Interviewer: The starting design is an 85-residue minibinder against an isochorismatase-like domain-containing protein from Bacillota.

The target sequence is: MVGMQAEFCIDTSLKVGFEYGYEQVLVRDAVTTFDNNHLKAQQIIDFYQEHIWNNRFAQVLDIEDVKNLLN

The starting binder is: SHMSKKKQILASVIAQVVASAAAPAEPGMEKEVKKNVSKGVDILEDAGEKELVDKLKKAAEEAMKVPGDPEKVAKIALDVMHEVA

Predicted structure:
Amino acid sequence: MVGMQAEFCIDTSLKVGFEYGYEQVLVRDAVTTFDNNHLKAQQIIDFYQEHIWNNRFAQVLDIEDVKNLLN
Amino acid sequence: SHMSKKKQILASVIAQVVASAAAPAEPGMEKEVKKNVSKGVDILEDAGEKELVDKLKKAAEEAMKVPGDPEKVAKIALDVMHEVA
């Protein structure tokens, strides 16, 4: 089952939150996944963060920026 | 939504950490899961949300028991997000 890792679960949660109208952030690289047959784990994470999630379903931010938003 | 912006951001962080905790039940990944849970804890503690830390930790443990079931994982995350006051 290729692609059944954390990026799949995060993707589902983001889309549910998006439909509820939540303003969402993601903590950059706070994603646990595996290499698959085509890509290394970090390549999968980079692809979803930069091309699927960021500026469409969430703002992908470094942990320090997330902390700053909450203060 | 009916939630404040701060609460929406907190909910997003919790959902991400919970979803990441449901990463595959493969030996050796527990360290990475705990590292990501610790990032969520750090954010919540920095925001002064100590009660949510316990809820996040419990939700992450639940999510680790249902790897590969994104709907159950999303439900776990939503239940904690509902507790965001």

How does it sit?

Designer: Every structure and binding change here is computed, not measured. Binder helix 1 lies along a target strand, where binder Gln8, Ser12 and Gln16 hydrogen-bond to the backbone of target Glu23, Val25 and Val27, respectively. Helix 2 spans the target's Thr32 loop and Ile63 helix, and helix 4 touches target Cys9.

Interviewer: Do p.Leu10Tyr and p.Met81Ile reduce the binder's affinity?

Designer: No, predicted affinity stays about level. In helix 1, tyrosine rests against target Leu70 as leucine does, while in helix 4, isoleucine gives up only a faint contact with target Tyr22. The start remains the working design.

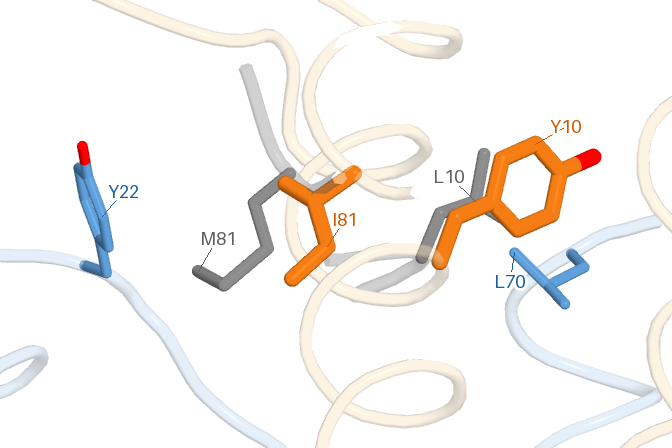
Edits p.Leu10Tyr and p.Met81Ile, with old side chains gray, new ones orange, and target Tyr22 and Leu70 blue. Here and below, any dashes link polar atoms that lie close in one sampled model; a bond that most other predictions lack is treated as absent in the text.

Interviewer: Which way does binding move with p.Ser12Ala and p.Gln16Phe?

Designer: Sharply downward, in the prediction. No reliable pose emerges, so the new contacts are unknown. Neither new side chain can hydrogen-bond to the target backbone, which probably unmoors helix 1, though the blame cannot be divided.

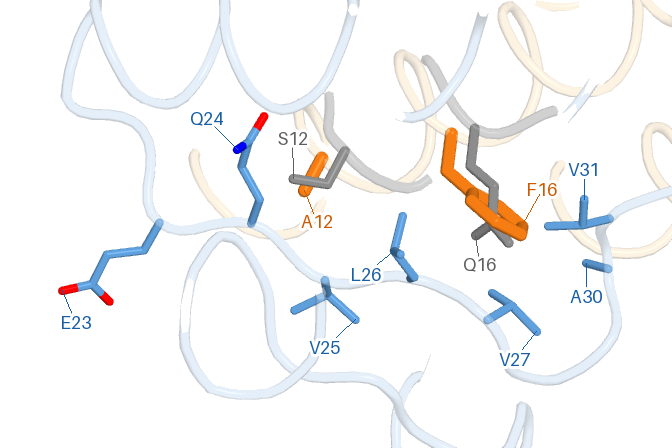
Edits p.Ser12Ala and p.Gln16Phe beside target Gln24, Val25, Val27 and Ala30.

Interviewer: Would p.Ser12Ile outcompete the working design?

Designer: No, it is expected to lose. Isoleucine only grazes the strand, serine's hydrogen bond to target Val25 disappears, and binder Gln8 loses its bond to target Glu23. This spot seems to need a small polar side chain.

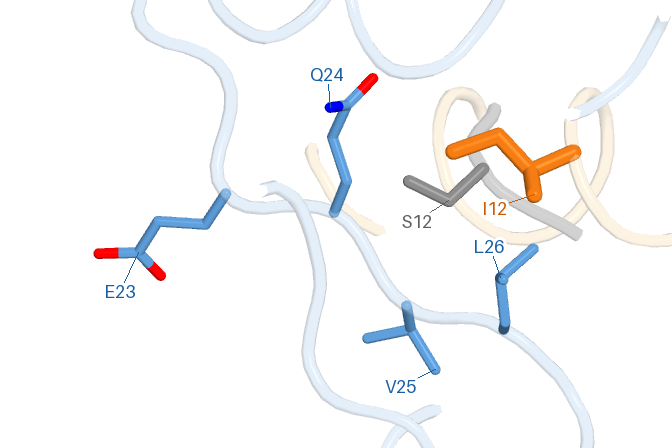
Edit p.Ser12Ile beside target Glu23 through Leu26.

Interviewer: Does p.Ala22Pro reduce affinity?

Designer: No, it raises predicted affinity and enters the working design. Alanine here in helix 1 has no lasting contact, and proline merely brushes target Cys9. Binder Ala74 gains target Thr12, while binder Ser20, Ala23 and Val33 lose contacts with target Thr32. Proline's rigid ring may reseat the helix, but the contacts don't explain the gain.

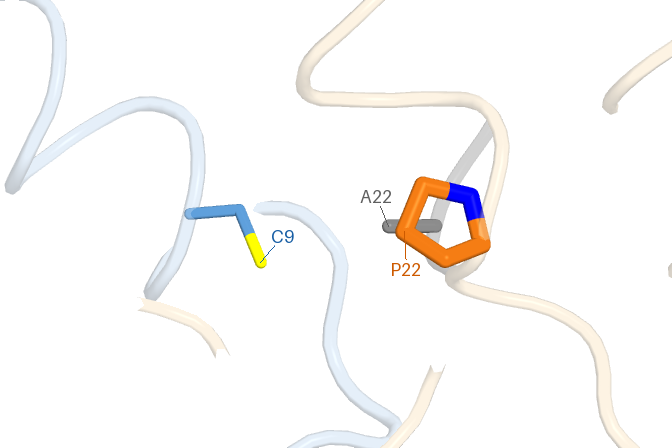
Edit p.Ala22Pro near target Cys9.

Interviewer: What direction does binding take with p.Ser20Asn and p.Pro70Ile?

Designer: Strongly upward, as modelled, and both edits are kept. In helix 1, Asn20 replaces serine's glancing contacts with packing against target Ala6, Val31 and Thr32, and hydrogen-bonds to that threonine's backbone and side chain. In helix 4, Ile70 extends proline's contact with target Cys9 to Met1, Phe8 and Thr12. The amide's reach and the added nonpolar surface could each contribute.

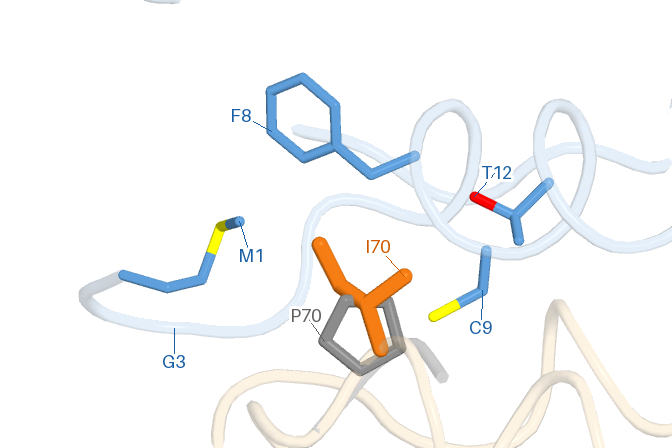
Edit p.Pro70Ile among target Met1, Phe8, Cys9 and Thr12.

Interviewer: Would p.Met29Lys beat this working design?

Designer: Plausibly not; they are predicted to be evenly matched, so methionine stays. In helix 2, lysine still lies against target Thr32 and Phe34, and trades packing on target Thr33 for a backbone hydrogen bond. Its long hydrocarbon stem probably stands in for methionine.

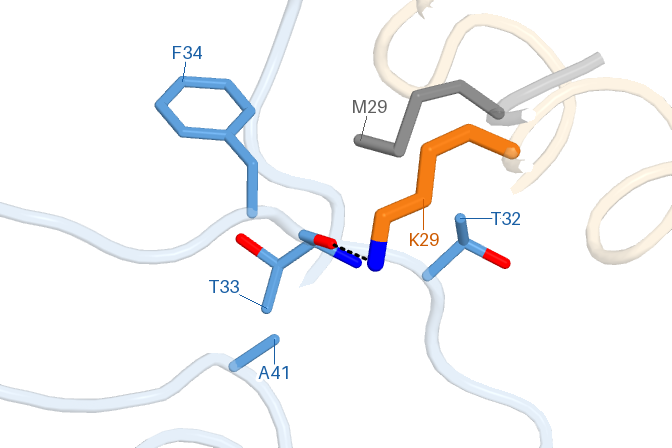
Edit p.Met29Lys beside target Thr32, Thr33 and Phe34.

Interviewer: Do p.Ala19Ser and p.Asn20Val lower affinity?

Designer: Yes, computed affinity falls. In helix 1, Ser19 keeps alanine's contacts with target Cys9 and Ile10 and adds a hydrogen bond to target Ser13. Val20 touches target Ala6 and Ile10 but cannot make asparagine's bonds to target Thr32, which is the likelier cost.

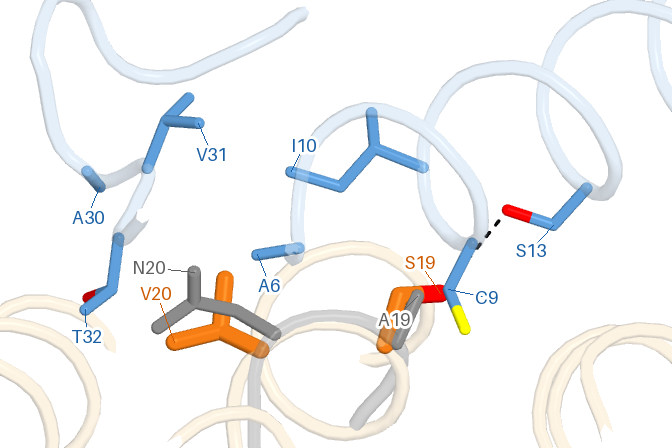
Edits p.Ala19Ser and p.Asn20Val near target Ala6, Ile10, Ser13 and Thr32.

Interviewer: Where does binding go with p.Ala23Glu and p.Ala77Leu?

Designer: Far downward, by prediction. Glu23 in helix 1 loses alanine's light touch on target Met4, and Leu77 in helix 4 only skims target Ser13, as alanine does. Binder Asn20 gains a backbone bond to target Ala30 but stops packing against target Ala6 and Val31. Added bulk or charge may be shifting the fit.

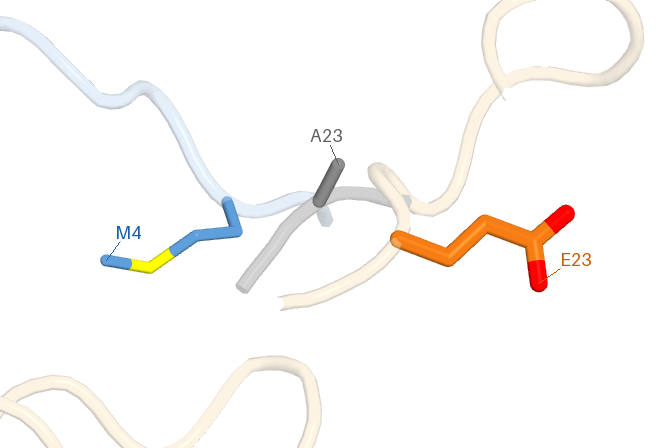
Edit p.Ala23Glu near target Met4.

Interviewer: Would a variant with p.Asp42Asn and p.Asp46Tyr outcompete the working design?

Designer: Probably not; the prediction is a near tie, and neither edit is kept. In helix 2, Asn42 turns a salt bridge with target Lys67 into a hydrogen bond. Tyr46, like aspartate, touches that lysine and bonds to target Asn71. Negative charge appears dispensable here.

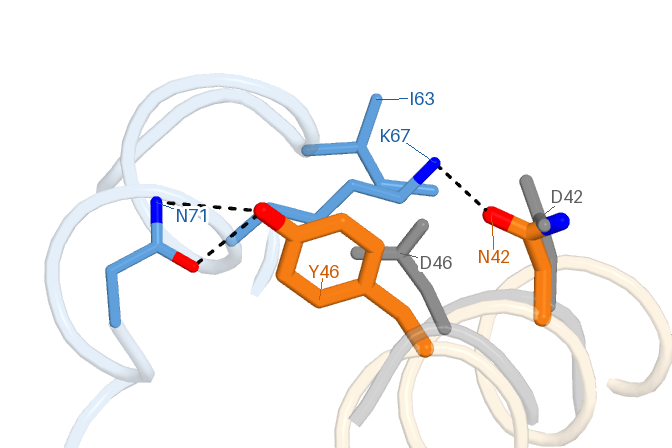
Edits p.Asp42Asn and p.Asp46Tyr beside target Ile63, Lys67 and Asn71.

Interviewer: Do p.Pro24Ala and p.Ser38Asp weaken binding?

Designer: No, they strengthen modelled binding, and both are carried forward. Ala24 in helix 1 gives up proline's contacts with target Met4 and Phe34, while position 38 in helix 2 has no stable contact before or after. Binder Ile70 picks up target Gly3, but that hardly explains the improvement.

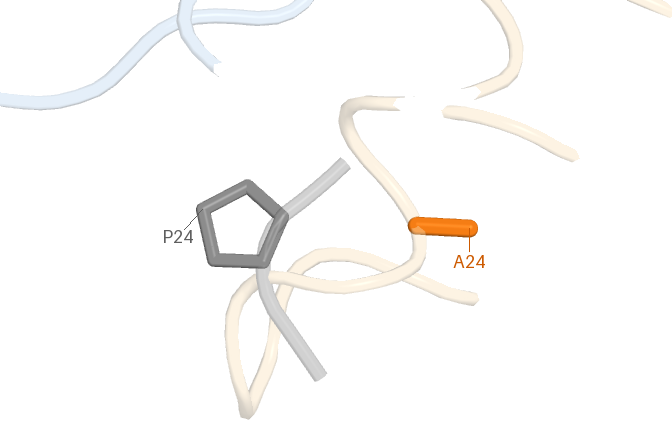
Edit p.Pro24Ala, with the old binder laid onto the new pose.

Interviewer: For p.Lys5Arg, what is the direction of any change?

Designer: Essentially none is predicted, so lysine stays. Arginine preserves the salt bridge from helix 1 to target Glu23 and adds some packing there. Either positive side chain seems to serve.

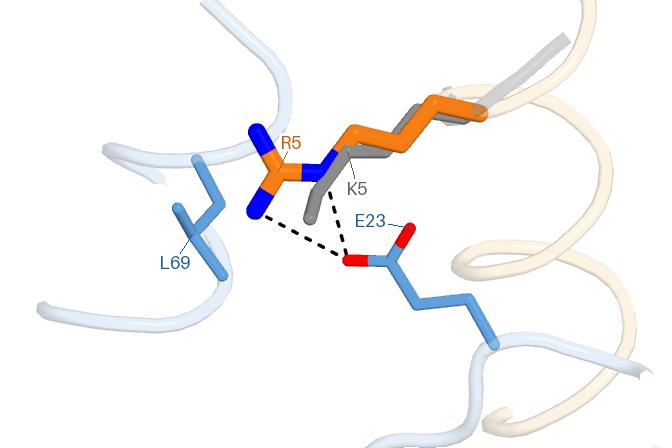
Edit p.Lys5Arg near target Glu23 and Leu69.

Interviewer: Would p.Ile9Val win against the working design?

Designer: Plausibly not; their computed binding is similar, and isoleucine remains. The shorter valine in helix 1 loses target Leu69 but holds target Val25 and Leu70, apparently covering enough of this nonpolar patch.

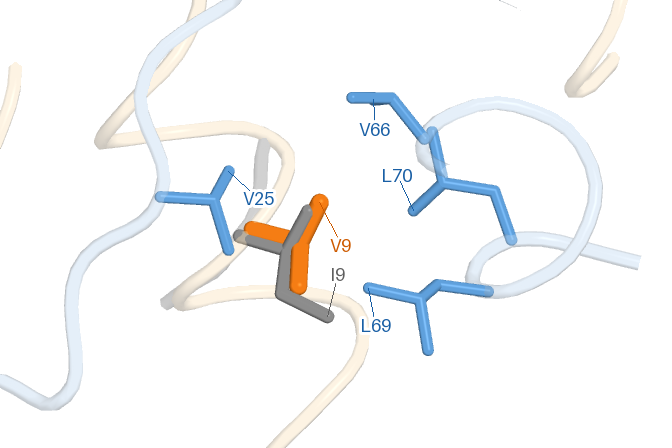
Edit p.Ile9Val among target Val25, Val66, Leu69 and Leu70.

Interviewer: Do p.Ala19Glu and p.Ala23Arg reduce affinity?

Designer: Yes, the predicted drop is large. Arg23 reaches beyond alanine's contact with target Thr32 to Met4, Gln5 and Phe34, bonding to the methionine's backbone. Glu19 bonds to target Ser13 but abandons target Cys9 and Ile10, and helix 4 sheds contacts too. Placing a charge against that nonpolar patch may cost more than the new bonds repay.

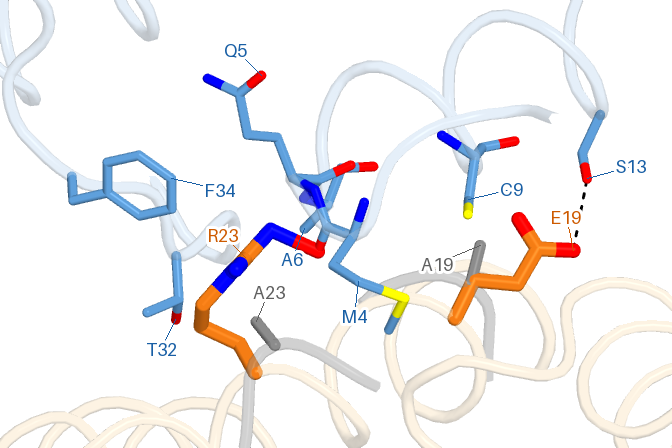
Edits p.Ala19Glu and p.Ala23Arg near target Met4, Cys9, Ser13 and Phe34.

Interviewer: Which way do p.Ser12Phe and p.His82Met move binding?

Designer: Downward, as computed. Phe12 spreads over target Tyr22 through Val25 but lacks serine's backbone bond, and binder Gln8 again loses its own. In helix 4, Met82 swaps histidine's hydrogen bond to target Tyr22 for packing against target Tyr20. Either edit could hurt, though the pattern at binder position 12 echoes the isoleucine variant.

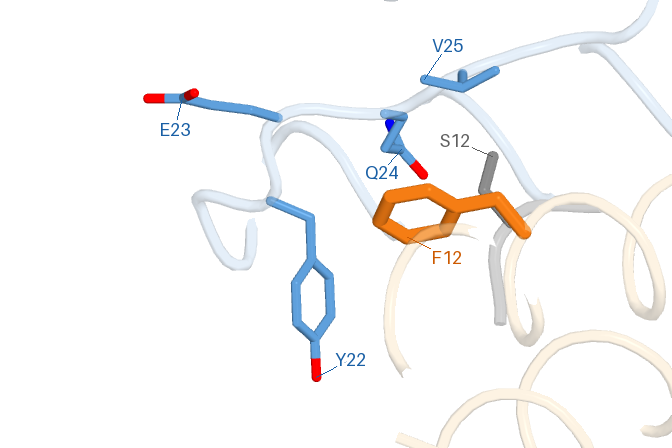
Edit p.Ser12Phe beside target Tyr22 through Val25.

Interviewer: Would p.Lys39Gln with p.Ile70Ala outcompete the working design?

Designer: Probably not; they are modelled as about equal, so neither edit is adopted. Gln39 in helix 2 keeps lysine's contact with target Ile63. Ala70 retains target Cys9 and Thr12 while losing Gly3 and Phe8. Bulk there looks optional, which hints that binder Asn20 matters in the earlier paired gain, although removing proline could also count.

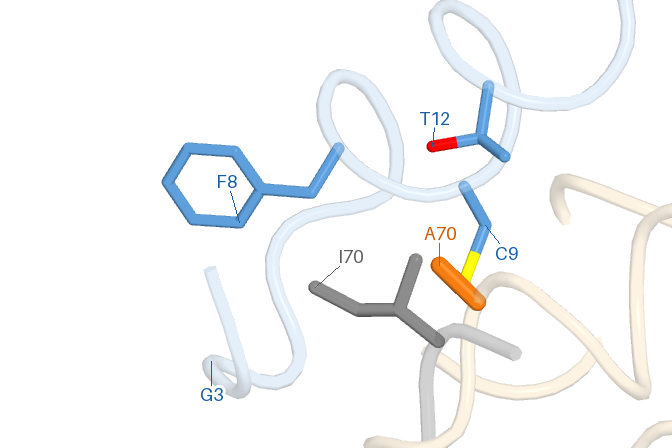
Edit p.Ile70Ala near target Gly3, Phe8, Cys9 and Thr12.

Interviewer: Do p.Asn20Ser and p.Asp38Ser, both returns to starting residues, reduce affinity?

Designer: Yes, expected affinity falls steeply. Ser20 keeps a bond to the backbone of target Thr32 but loses the side-chain bond and asparagine's packing. Binder position 38 still has no lasting contact, so position 20 is the likelier cause, though an indirect effect of removing the charge is possible.

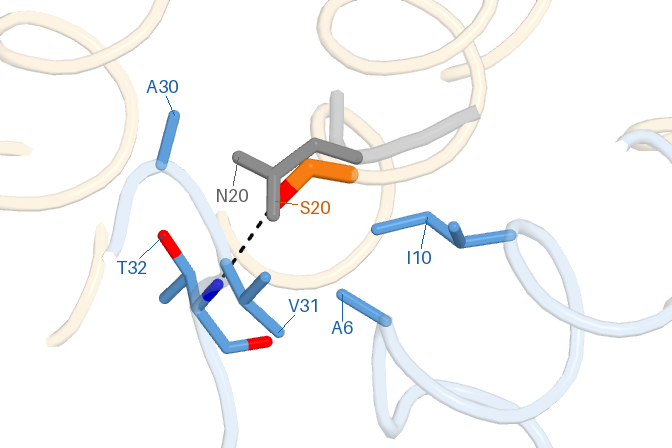
Edit p.Asn20Ser beside target Ala6, Val31 and Thr32.

Interviewer: How does binding shift with p.Leu10Gly and p.Asn20Tyr?

Designer: Steeply downward, in the prediction. Gly10 scarcely reaches target Leu70, where leucine packs, and glycine may loosen helix 1. Tyr20 keeps target Ala6, Val31 and the Thr32 backbone bond, but loses the bond to that threonine's side chain. Binder Gln16 also loses its bond to target Ala30. Either edit could be responsible.

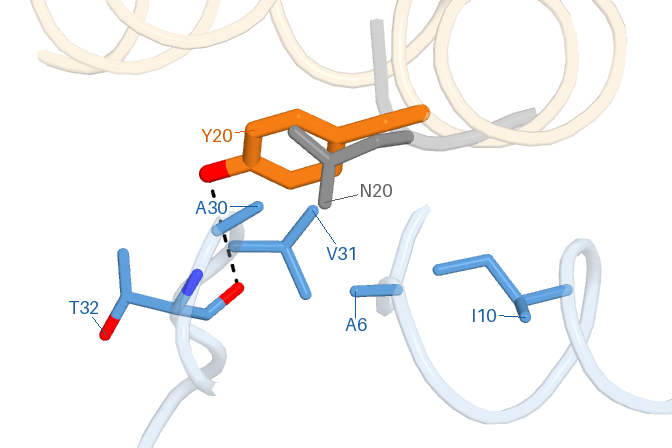
Edit p.Asn20Tyr beside target Ala6, Ala30, Val31 and Thr32.

Interviewer: Which design comes out best overall?

Designer: The one carrying p.Ser20Asn, p.Ala22Pro, p.Pro24Ala, p.Ser38Asp and p.Pro70Ile. It is predicted to bind far better than the start, with a confidently modelled interface.

Its sequence is: SHMSKKKQILASVIAQVVANAPAAAEPGMEKEVKKNVDKGVDILEDAGEKELVDKLKKAAEEAMKVPGDIEKVAKIALDVMHEVA

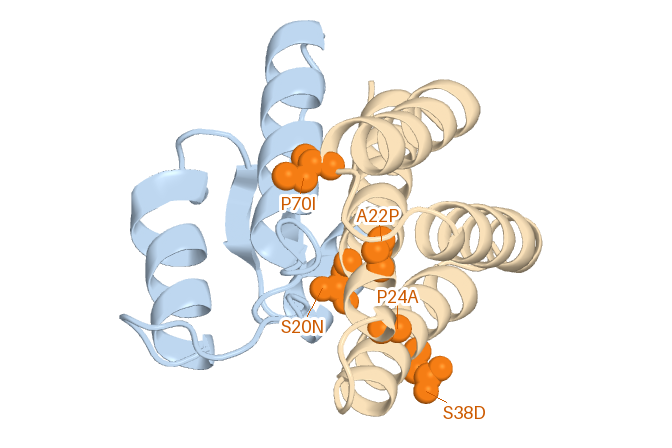
The whole final complex, with the target pale blue, the binder pale orange and side chains that differ from the start as orange spheres.

Interviewer: What does this target want from a binder?

Designer: The predictions favor polar side chains on helix 1 that hydrogen-bond to the target's backbone: Gln8, a small Ser12, Gln16 and Asn20, whose amide also engages the side chain of target Thr32. Of these, only Ser12 is tested alone. Around them, they favor nonpolar packing, with binder Ile9 and Leu10 against target Leu70, Ala19 against target Cys9 and Ile10, and isoleucine or alanine at 70 against target Cys9 and Thr12. They also favor binder Pro22 and the Ala24 and Asp38 pair, for unclear reasons.

Binder positions 5, 29, 39, 42 and 46 tolerate replacements that preserve their main contacts. The predictions argue against bulky nonpolar residues at 12 and, from paired edits only, against replacing Gln16 or Asn20, charges at 19 or 23, leucine at 77 and glycine at 10.